# Shaping a minibinder against a DUF1284 protein

The target was a DUF1284 domain-containing protein from Caldicellulosiruptor: MNRNKVPIILRAHHLLCFLGFRGLGYSKEFVENFKSIYKRVYLGNSYIKVVSFPDKICRCCPNLTAAGCRFEDKVKMYDEKVIELLKVYGLSDLEDVLPSEAYSALKKALPQQLESICRTCEWFALGFCRESFYRKDLWKNG

The starting design was a 65-residue minibinder: MSPGEKRAYTRELNALERKNRSNARIRALVRFGRKIIALPSASGESNADQVELVLSHIYELEAQQ

The site lay largely on two stretches of the target, Arg22 to Val31 and Glu122 to Glu131, which offered exposed backbone, nonpolar side chains and flanking charges. The binder met them with helix 2, helix 3 and the connecting loop.

All structures and outcomes here were computed, not measured in a laboratory. Each variant was made from the best design so far, called the reference, and compared with it.

## Polar contacts along the helices and loop

The first variant combined K35R in helix 2 with Q50H in helix 3, and its predicted affinity sank below the reference's. Binder Lys35 had formed a salt bridge with target Glu122 and leaned on target Trp123, while binder Gln50 had hydrogen-bonded to the backbone of target Gly23 and Gly25. The variant could not be placed reliably, and neither swap could be singled out.

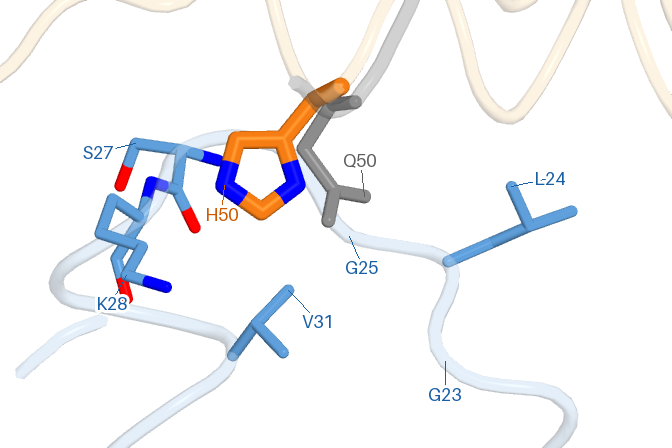
Q50H near target Gly23 and Gly25, with the old side chain gray, the new one orange and target residues blue. In every panel, a dashed line is a polar contact in that particular model; only those that persist from model to model count as bonds in the text.

Checked in silico, N47Q in the loop with H57F in helix 3 looked like a wash, so the reference stayed. Binder Asn47 had touched target Ser27 and hydrogen-bonded to the backbone of target Lys28, whereas the longer glutamine found no lasting partner, although binder Ser46 now met that lysine. Phenylalanine, like histidine, rested against target Leu24 and Phe128.

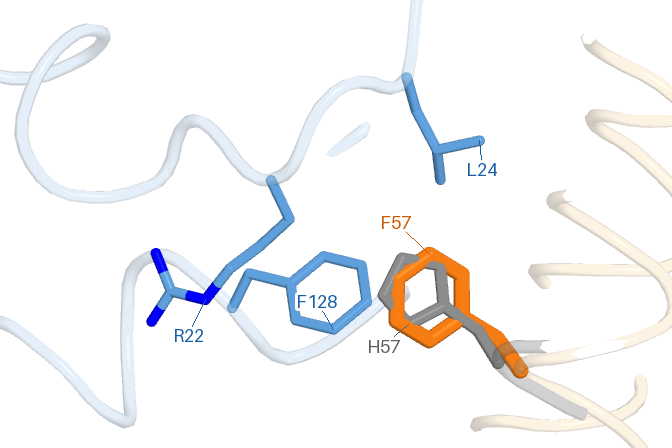
H57F beside target Arg22, Leu24 and Phe128.

For R25K in helix 2 with Q50L, predicted affinity declined steeply. Binder Arg25 had lain against target Leu126 and Gly127, hydrogen-bonded to the leucine's backbone and formed a salt bridge with target Glu131. No dependable complex emerged. Lysine offers fewer hydrogen bonds than arginine, and leucine's side chain offers none, so either swap may have hurt.

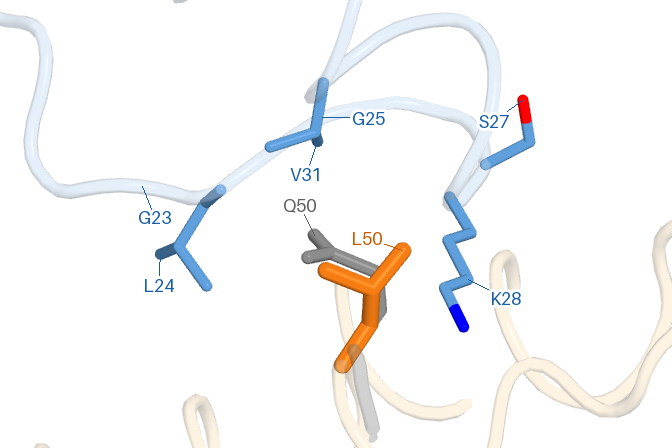
Q50L near target Gly23, Leu24 and Gly25.

## The surface around target Leu24

With F32S in helix 2 and E45Q in the loop, the design was predicted to perform far worse than the reference. Binder Phe32 had covered target Leu24, Gly25 and Trp123, while binder Glu45 had only grazed target Lys28. The variant's placement was uncertain. Losing the large nonpolar ring seemed the likelier cause, though the swaps were not separated.

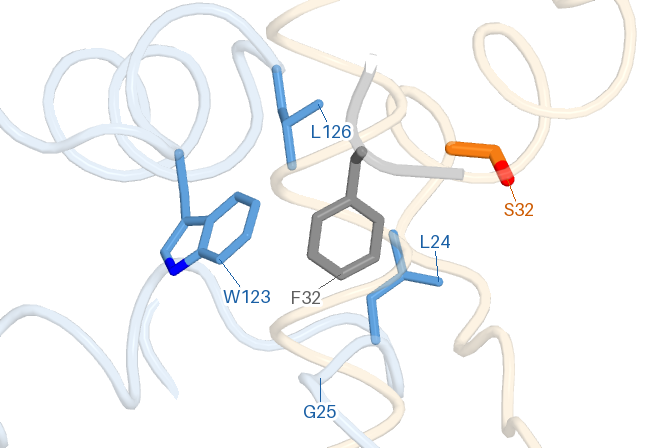
F32S, laid onto the earlier design's pose, near target Leu24, Gly25 and Trp123.

The H57Y variant's predicted affinity rose above the reference's. Tyrosine kept histidine's contacts with target Leu24 and Phe128 and also reached target Arg22, resting against it and hydrogen-bonding to its backbone. The longer, hydroxyl-tipped side chain probably fitted this patch more fully, even though binder Leu39 lost touch with target Pro62. This variant became the reference.

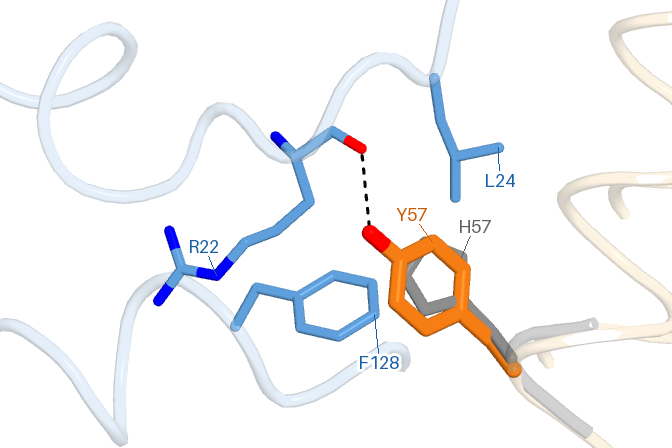
H57Y with target Arg22, Leu24 and Phe128.

In silico, L39Q in helix 2 with Y57L looked like a downgrade and was dropped. Binder residue 39 traded target Tyr26 for Pro62, and binder Gln50 gained target Val31. Leucine at 57 kept only target Phe128, giving up Leu24 and Arg22 along with the backbone hydrogen bond. Either the smaller side chain at 57 or the more polar one at 39 could have been responsible.

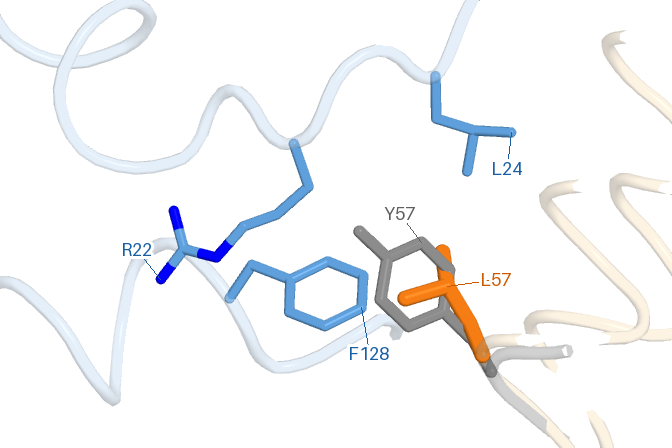
Y57L beside target Arg22, Leu24 and Phe128.

For L29F with F32M, both in helix 2, predicted affinity improved, and both swaps were carried forward. Binder Phe29 kept leucine's contact with target Leu126 and added Phe128. Binder Met32 stayed on target Trp123 but left Leu24 and Gly25 for Glu122.

Elsewhere, binder Gln50 and Val54 gained target Leu24, and binder Leu39 regained target Pro62. Binder Ala28 lost target Leu126, and binder Tyr57 stopped resting on target Arg22 and Leu24 but kept its hydrogen bond. A ring beside a flexible methionine may have let the surfaces settle together better, but the credit belonged to the pair.

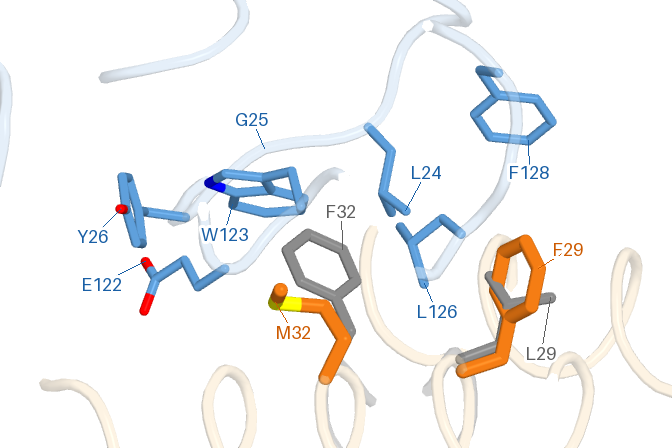
F32M and L29F among target Leu24, Glu122, Trp123, Leu126 and Phe128.

## The binder's loop

The N47S variant was predicted to perform on par with the reference and was not kept. Asparagine's contact with target Ser27 and hydrogen bond to target Lys28 gave way to a faint brush with target Tyr26 and Ser27. That bond apparently contributed little here.

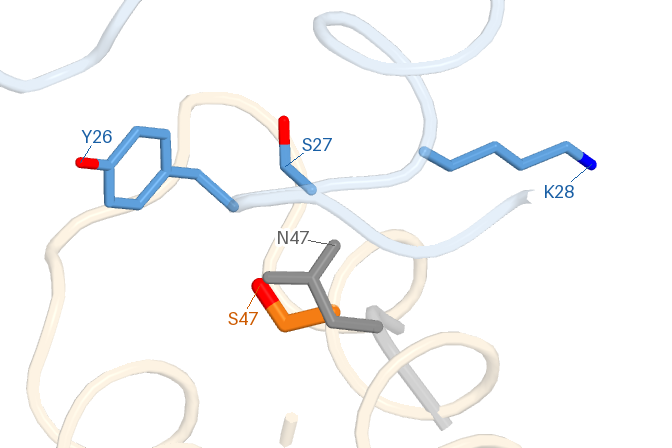
N47S near target Tyr26, Ser27 and Lys28.

## The patch from target Trp123 to Phe128

The F29Q variant's predicted affinity sank far below the reference's, and no trustworthy pose was found. Binder Phe29 had sat against target Leu126 and Phe128. A polar amide there would probably shed water without gaining hydrogen bonds in return.

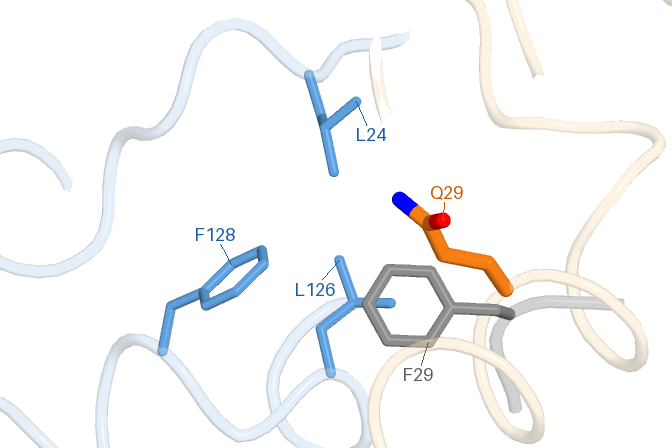
F29Q facing target Leu24, Leu126 and Phe128.

When modelled, A28V in helix 2 with Y57V looked like a severe downgrade. Binder Ala28 had nestled against target Ala125, and binder Tyr57 had engaged target Phe128 and the Arg22 backbone. The new contacts could not be established. Branched valine might have crowded the first site, fallen short at the second, or both.

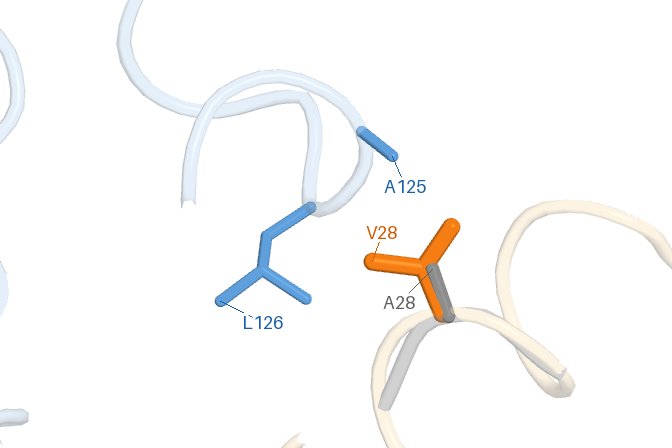
A28V, overlaid on the earlier design's pose, beside target Ala125 and Leu126.

For F29M, predicted affinity held steady, and the reference kept Phe29. Methionine reached the same target residues, Leu126 and Phe128, suggesting that nonpolar bulk mattered more than aromaticity. Binder Tyr57 settled back onto target Arg22 and Leu24, but binder Arg25 and Gln50 lost their packing against target Leu126 and Leu24, respectively, and binder Glu45 approached the similarly charged target Glu32.

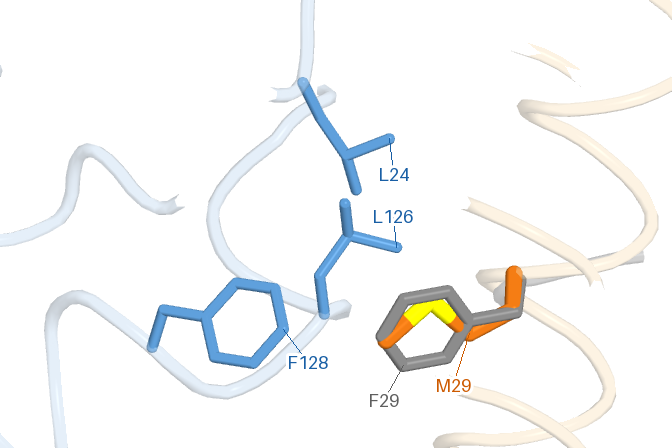
F29M with target Leu24, Leu126 and Phe128.

The M32N variant was predicted to perform far worse than the reference. Binder Met32 had lain along target Glu122 and Trp123, whereas the variant had no reliable placement. Short, polar asparagine probably could not cover the tryptophan as methionine or phenylalanine had, a reading consistent with the earlier serine variant.

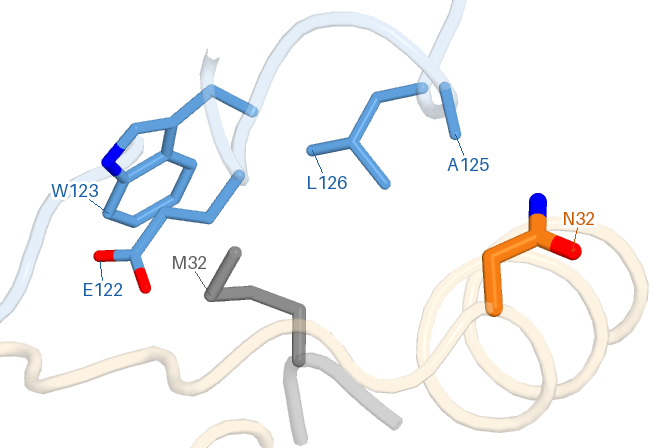
M32N, laid onto the earlier design's pose, near target Glu122 and Trp123.

With the reversal Y57H, predicted affinity stayed about level, so Tyr57 remained. Histidine kept target Phe128 but lost the hydrogen bond to target Arg22. That bond alone therefore seemed unlikely to explain tyrosine's earlier advantage, which may have depended on packing that this reference no longer had. A swap's value can shift with its neighbours.

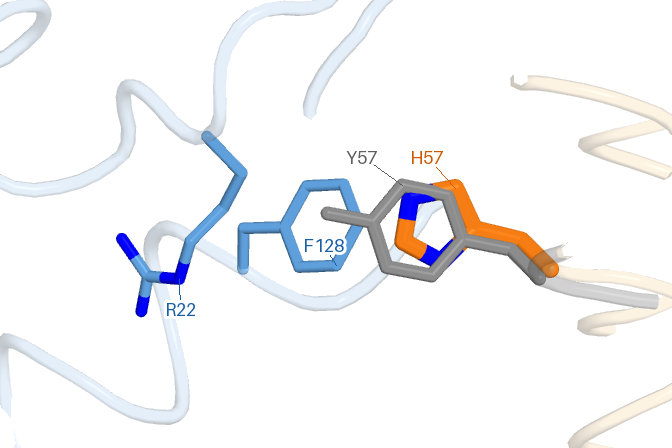
Y57H beside target Arg22 and Phe128.

## Along the helical faces and into the loop

Checked in silico, A28F with A42R, both in helix 2, looked like a large downgrade. Binder Ala28 had sat against target Ala125, and binder Ala42 had scarcely reached target Glu29. No convincing complex was obtained. As with valine, crowding at position 28 was plausible, but neither enlargement was tested alone.

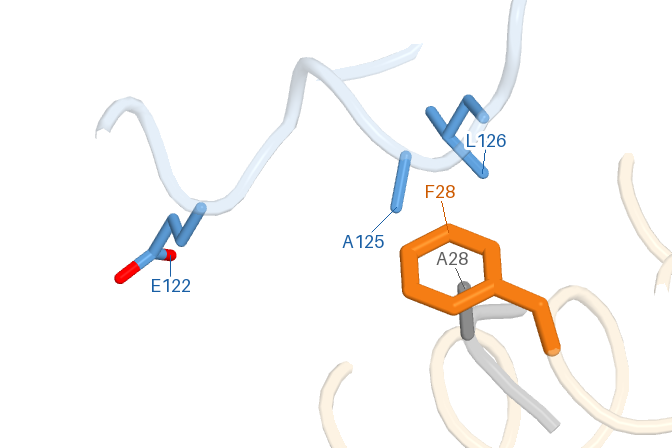
A28F near target Glu122, Ala125 and Leu126.

For I36W in helix 2, predicted affinity declined sharply. Isoleucine had only skimmed target Leu24, Gly25 and Tyr26. Tryptophan pressed against these and target Trp123 and hydrogen-bonded to the Gly25 backbone, while binder Tyr57 regained target Leu24. However, binder Leu39 lost target Tyr26 and Pro62, and binder Asn47 lost target Ser27. The bulky ring may have pried its neighbours away, though the contacts did not fully explain so large a drop.

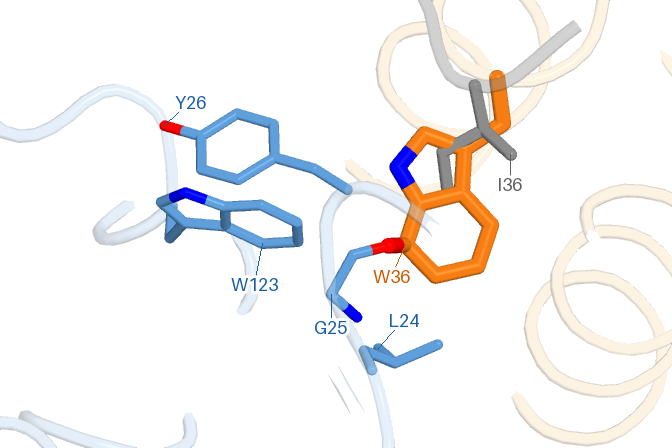
I36W among target Leu24, Gly25, Tyr26 and Trp123.

The variant with P40A in helix 2 and N47S was predicted to perform better than the reference, and replaced it. Neither proline nor alanine at 40 made lasting contact with the target. Binder Ser47 kept the hydrogen bond to the backbone of target Lys28 but not the contact with Ser27. Binder Lys35 and Ile36 gained target Tyr26, and binder Gln50 gained target Val31.

Because N47S alone had changed little, P40A seemed to matter, by itself or together with serine. Proline interrupts a helix's hydrogen bonding, so alanine may have let helix 2 sit better.

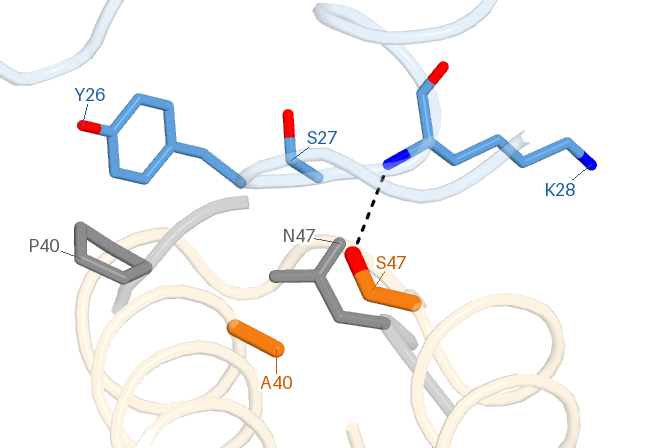
N47S and P40A, shown with target Tyr26, Ser27 and Lys28.

With R25W in helix 2 and V54W in helix 3, predicted affinity sank far below the reference's. Binder Arg25 had bonded to target Leu126 and Glu131, and binder Val54 had touched target Leu24. The variant's pose was unresolved. Tryptophan cannot form arginine's salt bridge and may have been too large at 54, but the two effects could not be separated.

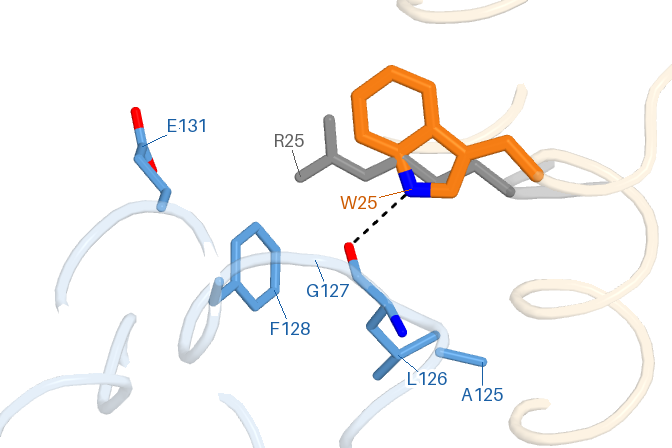
R25W near target Leu126, Gly127 and Glu131.

## The whole interface

The best design carried L29F, F32M, P40A, N47S and H57Y. It was predicted to bind far better than the start, with a confidently modelled interface.

Its sequence was: MSPGEKRAYTRELNALERKNRSNARIRAFVRMGRKIIALASASGESSADQVELVLSYIYELEAQQ

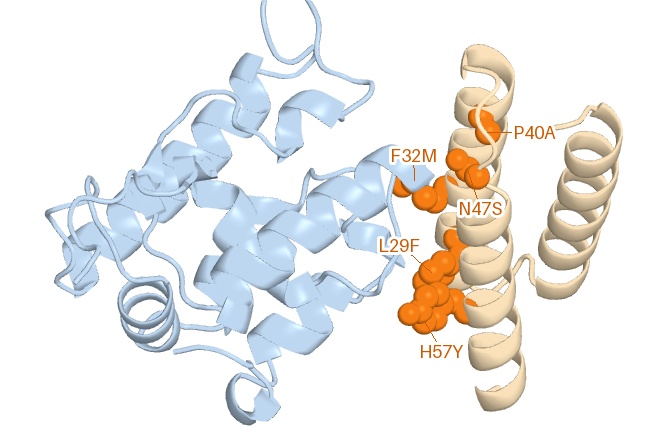
The final complex, with the target pale blue, the binder pale orange and side chains that differ from the start as orange spheres.

The predictions favored sizeable nonpolar side chains at the centre of binder helix 2: phenylalanine or methionine at 29, against target Leu126 and Phe128, and methionine at 32, against target Trp123. At binder position 57 they favored a ring, with tyrosine ahead of histidine in one setting and level in another. Binder Leu53 and Val54 covered target Leu24, while binder Ile36 and Leu39 covered target Tyr26. Alanine at 40 was favored alongside serine at 47.

Around that core, the best design kept binder Arg25 paired with target Glu131, binder Lys35 with target Glu122, and binder Gln50 with the backbone of target Gly23 and Gly25. Variants that altered these binder residues, or enlarged binder Ala28 or Val54, fared worse, though each carried two swaps. The clearest things to avoid, each predicted from a single swap, were a polar amide at binder position 29 or 32 and tryptophan at 36.